# Design review: a nanobody against a LysR substrate-binding domain-containing protein

The target is a LysR substrate-binding domain-containing protein from Sphingomonadales, or possibly one domain of it.

Target sequence: MSRAIAINASVAEVTDYCAKQDLGISVIEPLTSGGTRVVLNNVPDTEALRRGMKARVIETPVVRSSLYVCRMPKSYL

Starting nanobody, numbered sequentially along the chain: DVQLQESGGGLVQAGGSLRLSCAASGSVLNNNVMGWWRQAPGKEREFVARIFIGIGIELADSVKGRFTISIDSAENTLALQMNRLKPEDTAVYYCFAYGRRQYWGQGTQVTVSS

A model of the two together, with the target as the first chain:
Amino acid sequence: MSRAIAINASVAEVTDYCAKQDLGISVIEPLTSGGTRVVLNNVPDTEALRRGMKARVIETPVVRSSLYVCRMPKSYL
Amino acid sequence: DVQLQESGGGLVQAGGSLRLSCAASGSVLNNNVMGWWRQAPGKEREFVARIFIGIGIELADSVKGRFTISIDSAENTLALQMNRLKPEDTAVYYCFAYGRRQYWGQGTQVTVSS
């Protein structure tokens, strides 16, 4: 299971929801394809967000902004 | 743990300006969001302005065109420039940071006299 999820909502909307539910945010970024990619502190928090915003979860492929895809995953270092 | 300390509050006449600062004990760039909320007597805390670091800025409709939010990474501070102040801007202003956890400052009083 991943700590990352894509939501069909703005960065502000996702941030507000996570703050209200006391879910910590590791990374948050807008998606070029629309919506928001968010990485939470752990898998349980990500699944809580998935359940709470179920109708807005994006399950199809997304396009990330080039501003955010330049980060190397730790597995490449 | 991040500790936040506001400064720059005070008494000002309507139409005047104030600049609030928020000093952070950890790097401000380690957060995803930093911002300002305010609370007037007898009211709930309300959003004023925030920066989504690396992404953009959001302002409450009531302060658009009057308030400006910024980060000074060299000084490790968040600032709120408040221009054309109105009596309804009177409140305690709180600095807010949000990343892996949520952090609030203690607040600084802003009073705008007519």
């Amino acid at each position: 299971m991943s700590r990352a999820i894509a939501i069909n909502a703005s960065v502000a909307e996702v941030t507000d929801y996570c703050a209200k539910q006391d879910l910590g945010i590791s990374v948050i970024e807008p998606l070029t394809s629309g919506g928001t990619r968010v990485v939470l502190n752990n898998v349980p928090d990500t699944e809580a967000l998935r359940r709470g915003m179920k109708a807005r979860v994006i399950e199809t492929p997304v396009v990330r902004s080039s501003l955010y895809v330049c980060r190397m995953p730790k597995s490449y270092l | 743990d991040v500790q936040l300390q506001e400064s720059g509050g005070g008494l000002v006449q309507a139409g005047g300006s104030l600049r609030l600062s928020c000093a952070a004990s950890g790097s401000v760039l380690n957060n995803n969001v930093m911002g300002w909320w305010r609370q007037a007597p007898g009211k709930e805390r309300e959003f004023v302005a925030r920066i989504f670091i690396g992404i953009g800025i959001e302002l409450a409709d009531s302060v658009k065109g009057r308030f400006t939010i910024s980060i000074d990474s060299a000084e490790n501070t968040l600032a709120l420039q408040m221009n054309r102040l109105k009596p309804e801007d009177t409140a305690v202003y709180y600095c807010f940071a949000y990343g892996r956890r949520q952090y609030w400052g203690q607040g600084t009083q802003v009073t705008v006299s007519s």

All structures and binding effects here are computational predictions, not experimental measurements.

## Step 1: F52W and R100I

For binding the target, F52W with R100I is predicted to be strongly detrimental. In the starting design, the first incumbent, CDR2 residue F52 rests against target V11, A12 and T15, while the backbone of CDR3 residue R100 hydrogen-bonds to target N41. The variant cannot be placed reliably. Tryptophan may crowd the target helix, but the effects of the swaps cannot be separated.

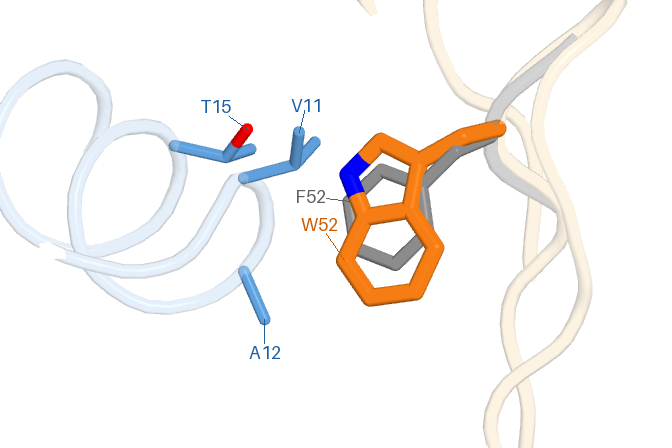
F52W overlaid on the earlier pose, with the old side chain gray, the new one orange and target V11, A12 and T15 blue. Here and below, any dashes link polar atoms that lie close in one sampled model; the description keeps to bonds found in a majority of the models.

## Step 2: G99V

Variant G99V has much lower predicted affinity than the incumbent. G99 in CDR3 only grazes target I25, and with valine no dependable complex emerges. The loop may pass too close to the target for a side chain, or need glycine's backbone freedom.

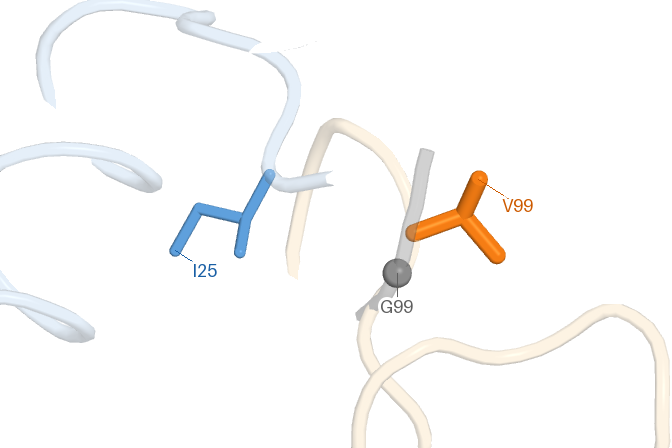
G99V beside target I25.

## Step 3: E58W

With E58W in place, the binder is expected to fall far short of the incumbent. E58 in CDR2 makes only glancing contact with target A12, yet the variant's binding mode is uncertain. That contact hardly explains the loss, though a large aromatic ring may not fit here.

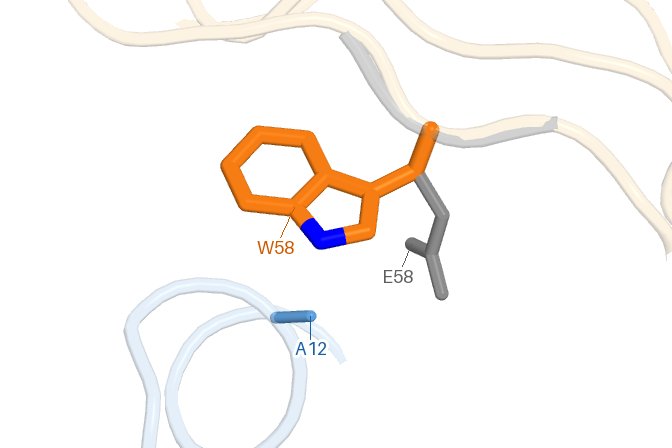
E58W near target A12, overlaid on the earlier pose.

## Step 4: F52W and I55S

Predicted binding deteriorates sharply after F52W and I55S. In the incumbent's CDR2, F52 covers the target helix and I55 nestles among target V11, I28, P30 and Y68. The variant finds no convincing placement. Small, polar serine would cover that largely nonpolar patch poorly, but F52W could also account for the loss.

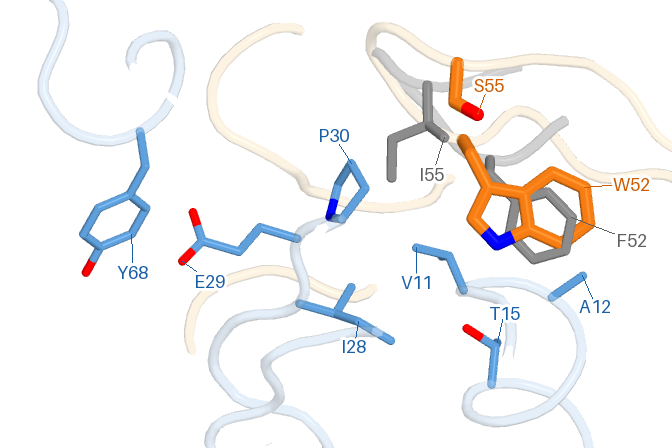
F52W and I55S with target V11, A12, T15, I28, E29, P30 and Y68.

## Step 5: R50M

As far as modelled binding goes, R50M is highly detrimental. R50 in CDR2 forms a salt bridge with D16 on the target helix. Methionine is long but uncharged, and the variant has no trustworthy pose, suggesting that the charge pair helps anchor the binder.

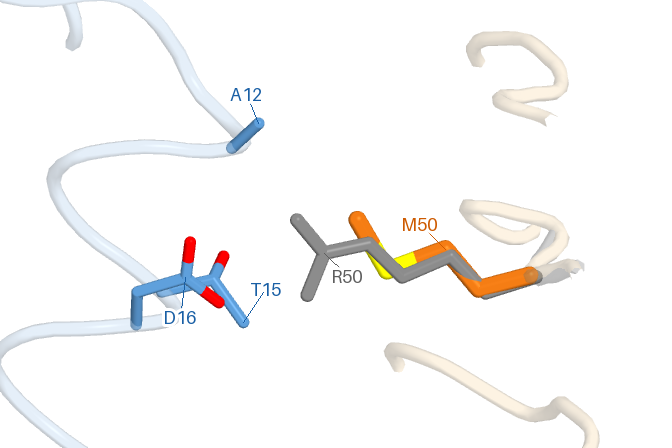
R50M overlaid on the earlier pose, with target A12, T15 and D16.

## Step 6: F52L

The computed affinity of variant F52L is far below the incumbent's. Binder F52 lays a flat ring against target V11, A12 and T15, whereas the leucine variant has no well-defined fit. Leucine is also hydrophobic, so the ring's shape and area probably matter.

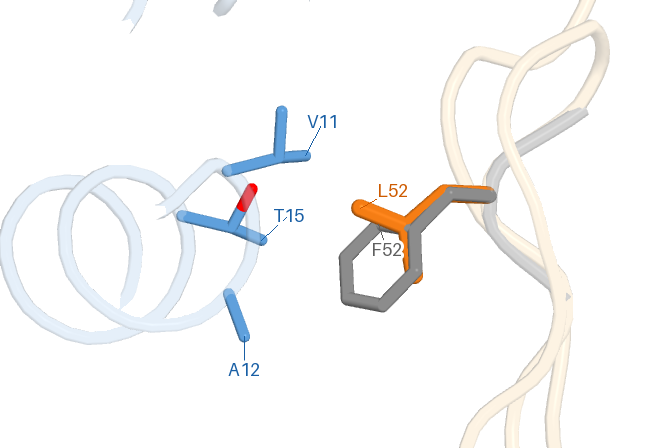
F52L overlaid on the earlier pose, with target V11, A12 and T15.

## Step 7: G54N

With G54N, the binder is predicted to outbind the incumbent. This CDR2 position hydrogen-bonds through its backbone to target Y68 both before and after the swap, so the contacts do not explain the gain. G54N is carried forward.

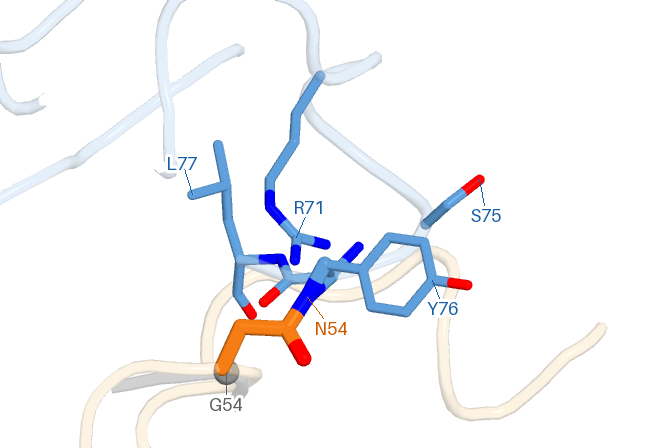
G54N with target R71, S75, Y76 and L77.

## Step 8: N32E

Modelled binding worsens greatly after N32E. N32 in CDR1 hydrogen-bonds to the backbone of target I25 and lies against target I25 and I28. Glutamate leaves the complex unresolved, plausibly because it brings a charge to a hydrophobic surface.

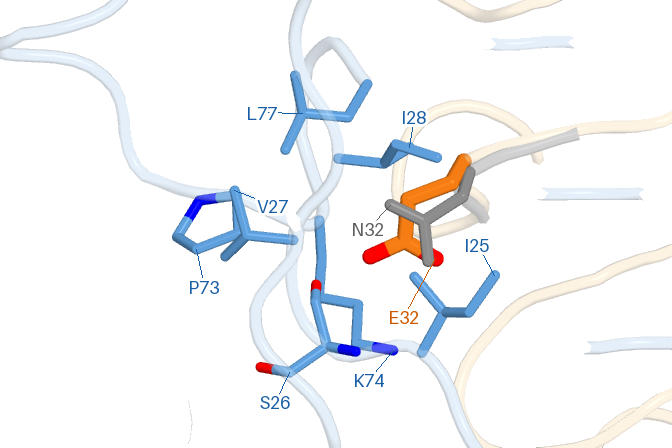
N32E overlaid on the earlier pose, with target residues including I25, S26, V27 and I28.

## Step 9: N32I

For target binding, N32I is predicted to be strongly beneficial. Isoleucine gives up the hydrogen bond but keeps contact with target I25 and I28 and adds V27, a good chemical match for these aliphatic residues.

The pose also shifts. Binder I55 loses target V11, while binder G99 and R100 gain backbone-to-backbone hydrogen bonds with target I25. The benefit probably reflects both nonpolar packing and a better-seated CDR3. The incumbent now carries N32I and G54N.

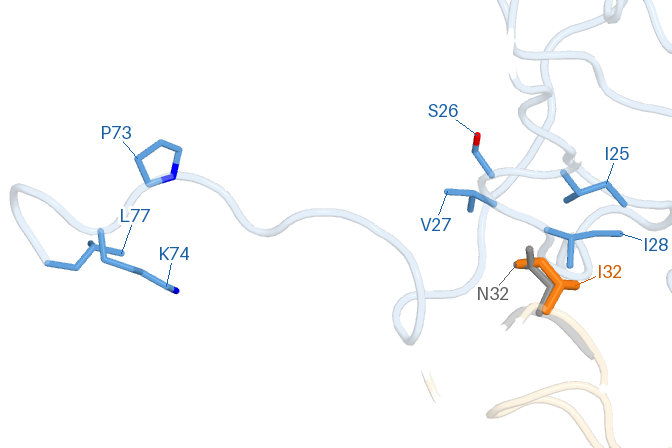
N32I with target I25, S26, V27, I28, P73, K74 and L77.

## Step 10: E58D

Predicted binding remains comparable after E58D. The shorter acid brushes target A12 just as glutamate does, and binder I55 regains target V11 without a clear benefit. The acid's exact length seems unimportant, and the incumbent keeps E58.

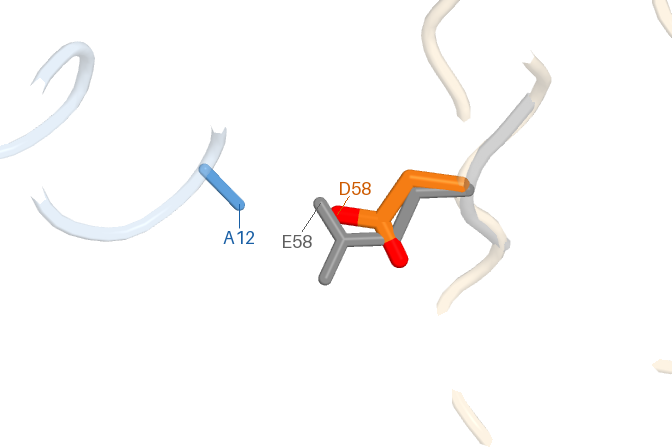
E58D near target A12, with the old binder overlaid on the new pose.

## Step 11: Y98K

In terms of computed binding, Y98K is severely detrimental. Y98 in CDR3 sits against target T15, C18, A19 and I25 and hydrogen-bonds to the backbone of target C18, A19 and L23. The lysine variant cannot be positioned with confidence. A flexible, charged chain is probably a poor substitute for a ring lodged between helix and loop.

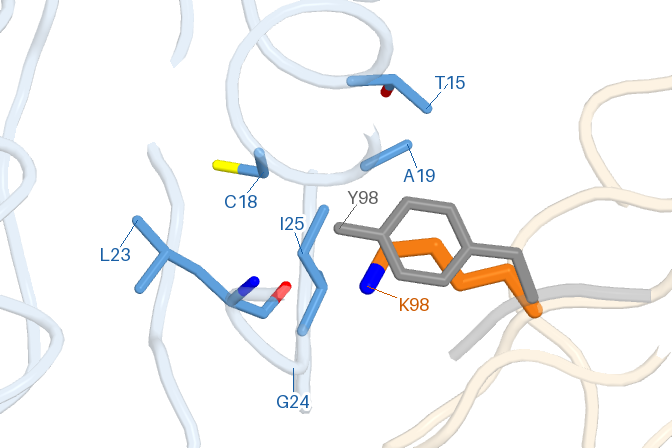
Y98K overlaid on the earlier pose, with target T15, C18, A19, L23, G24 and I25.

## Step 12: I32F

Variant I32F has lower predicted affinity than the incumbent. The ring keeps target I25 and I28 but trades V27 for T15 as the binder shifts. Hydrophobicity alone seems insufficient, and compact isoleucine may fit the target strand better.

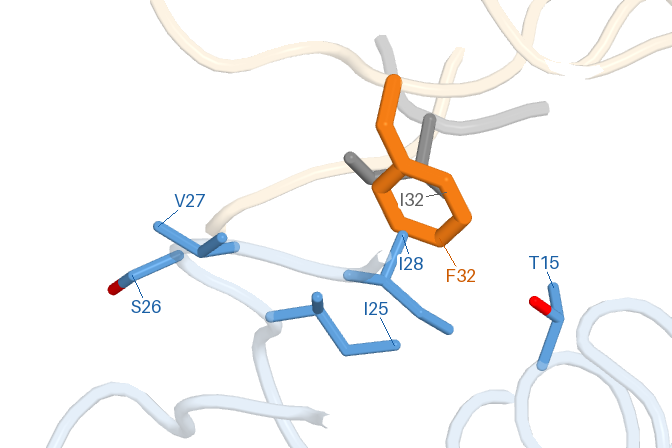
I32F with target T15, I25, S26, V27 and I28.

## Step 13: I55V and G99R

With I55V and G99R, the binder is expected to underperform the incumbent by a wide margin. Binder V55 keeps target P30 and picks up V11 but loses I28 and Y68. Binder R99 merely skims target I25, without glycine's backbone bond. The pose moves, separating binder I32 from target V27 and I28 and breaking the bond from binder Y98 to target C18. Either swap could contribute.

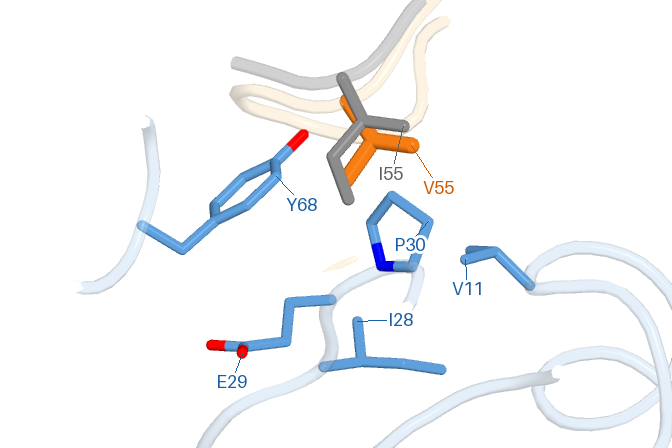
I55V with target V11, I28, E29, P30 and Y68.

## Step 14: V33H and I55V

Computed binding deteriorates steeply after V33H and I55V. In the incumbent, CDR1 residue V33 lightly touches target T15, and binder I55 meets target I28, P30 and Y68. No reliable arrangement emerges for the variant. Histidine may crowd the interface or valine may underfill it, but neither swap is tested alone.

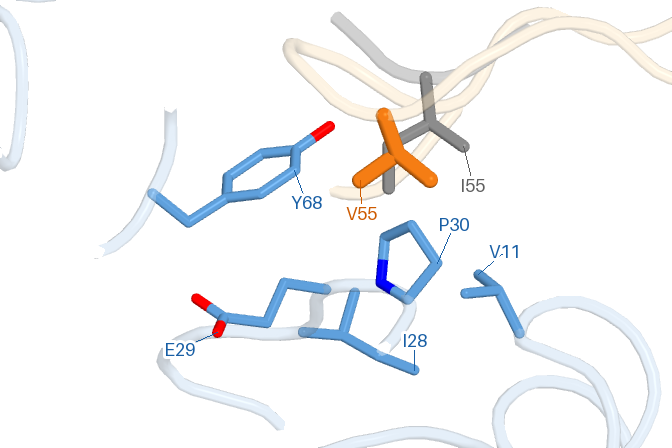
I55V amid target V11, I28, E29, P30 and Y68.

## Step 15: I32Y

As far as predicted binding goes, I32Y is very detrimental. Tyrosine retains target V27 and I28 and adds packing against target S26 and a hydrogen bond to its backbone, but loses target I25. As with phenylalanine, the ring may be too bulky, and the new bond apparently does not compensate.

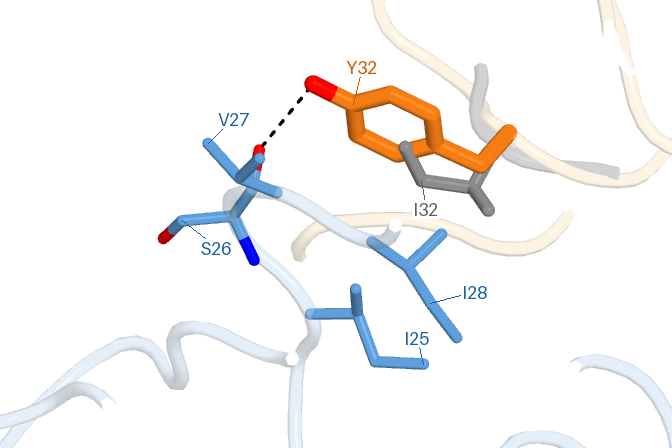
I32Y with target I25, S26, V27 and I28, the old binder overlaid on the new pose.

## Step 16: F52L

Variant F52L, now made alongside N32I and G54N, again has far lower modelled affinity than the incumbent. The ring's packing against target V11, A12 and T15 gives way to an uncertain pose. The gains elsewhere do not appear to make this phenylalanine dispensable.

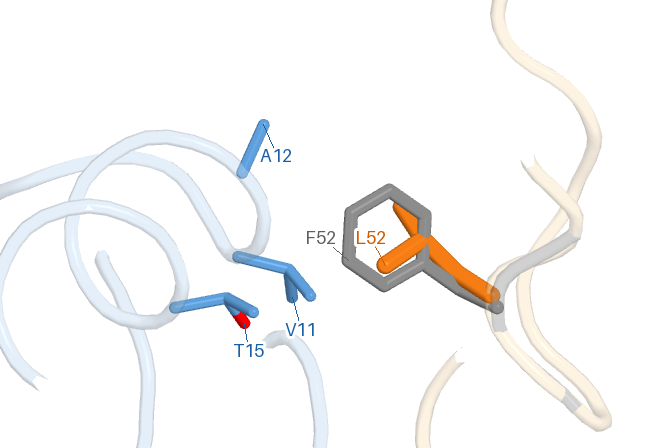
F52L beside target V11, A12 and T15, overlaid on the earlier pose.

## Step 17: N54R and G99N

With N54R and G99N in place, the binder is predicted to trail the incumbent badly. Binder R54 preserves the backbone bond to target Y68, but binder N99 only grazes target G24 and I25. The backbone bonds from binder positions 99 and 100 to target I25 disappear. Binder I32 also loses target V27, and binder Y98 loses its bond to target C18.

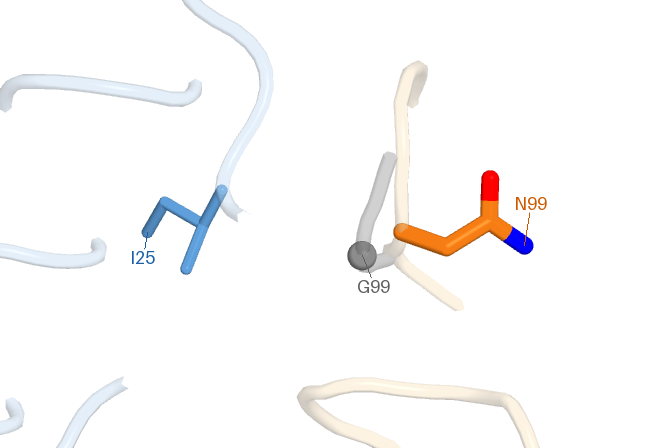
G99N beside target I25.

## Step 18: G99N

Predicted binding deteriorates sharply after G99N alone. The backbone bond to target I25 again gives way to faint contact with target G24 and I25. Binder I32 loses target V27, and binder Y98 loses its bonds to target C18 and A19, although binder R100 gains one to target N41. G99N thus suffices for a large loss without N54R, consistent with a side chain here unseating CDR3.

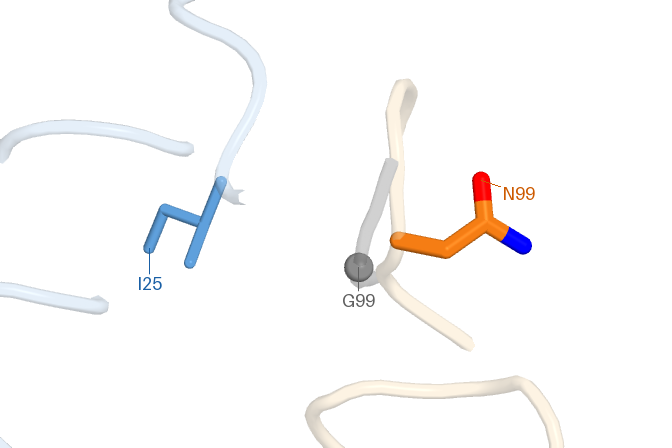
G99N next to target I25.

## Step 19: M34I and Y98F

For binding the target, M34I with Y98F is predicted to be beneficial. CDR1 position 34 has no persistent target contact before or after. Binder F98 lacks tyrosine's hydroxyl and its hydrogen bonds, but keeps target T15, C18, A19 and I25 and extends its packing to L23 and G24. Binder I55 regains target V11.

Broader ring packing may explain the gain, but M34I could act from within the nanobody, so neither earns sole credit. Both are carried forward.

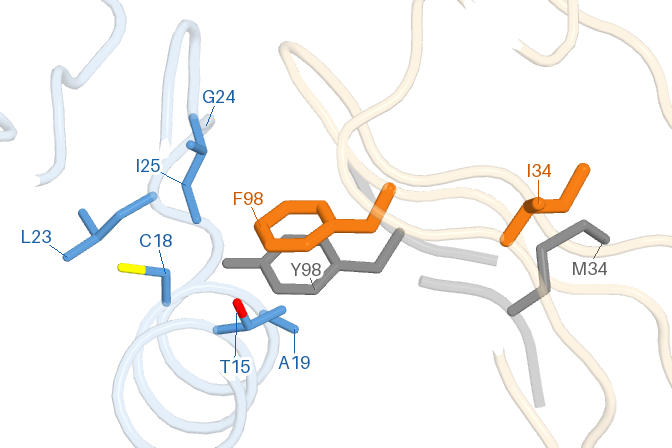
Y98F and M34I with target T15, C18, A19, L23, G24 and I25.

## The design with N32I, M34I, G54N and Y98F

The best design overall combines these swaps. It is predicted to bind far better than the start, and its interface is modelled with confidence.

Final sequence: DVQLQESGGGLVQAGGSLRLSCAASGSVLNNIVIGWWRQAPGKEREFVARIFINIGIELADSVKGRFTISIDSAENTLALQMNRLKPEDTAVYYCFAFGRRQYWGQGTQVTVSS

In this complex, binder N54 rests on target M72, binder I51 lies against target Y76, and the backbone of binder F52 hydrogen-bonds to that same tyrosine. These contacts cannot be traced to a particular swap.

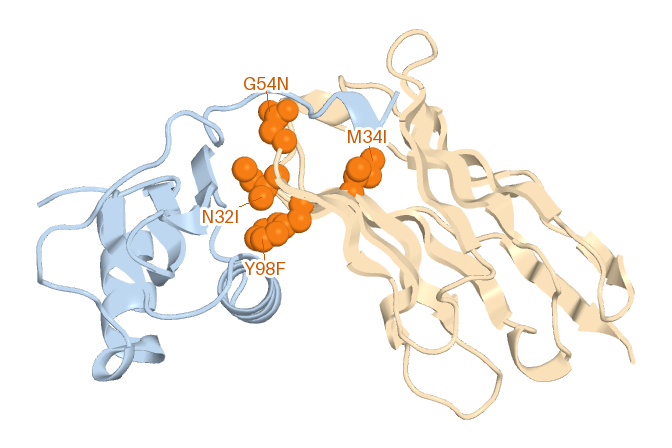
The final complex, with the target pale blue, the binder pale orange and side chains that differ from the start as orange spheres.

## What this target wants from a binder

The predictions favor closely fitted hydrophobic side chains. Isoleucine at binder position 32 suits target I25, V27 and I28, and phenylalanine at 52 suits the target helix at V11, A12 and T15. An aromatic ring at 98 fits between that helix and the following loop, with phenylalanine preferred when accompanied by M34I. Binder I55 covers target V11, I28 and P30, though its replacements are never tested alone.

The favored polar features are binder R50 paired with target D16, and glycine at 99, which appears to let the CDR3 backbone bond to target I25. Asparagine is preferred to glycine at 54, for unclear reasons. Binder R100 contacts target S26 and N41, and binder Q102 contacts target A19 and D22, but their individual importance is untested.

The predictions argue against adding a side chain at binder position 99, removing the charge at 50, or placing glutamate or an aromatic ring at 32. They also disfavor leucine at 52, lysine at 98 and tryptophan at 58, where either acidic residue serves about equally well.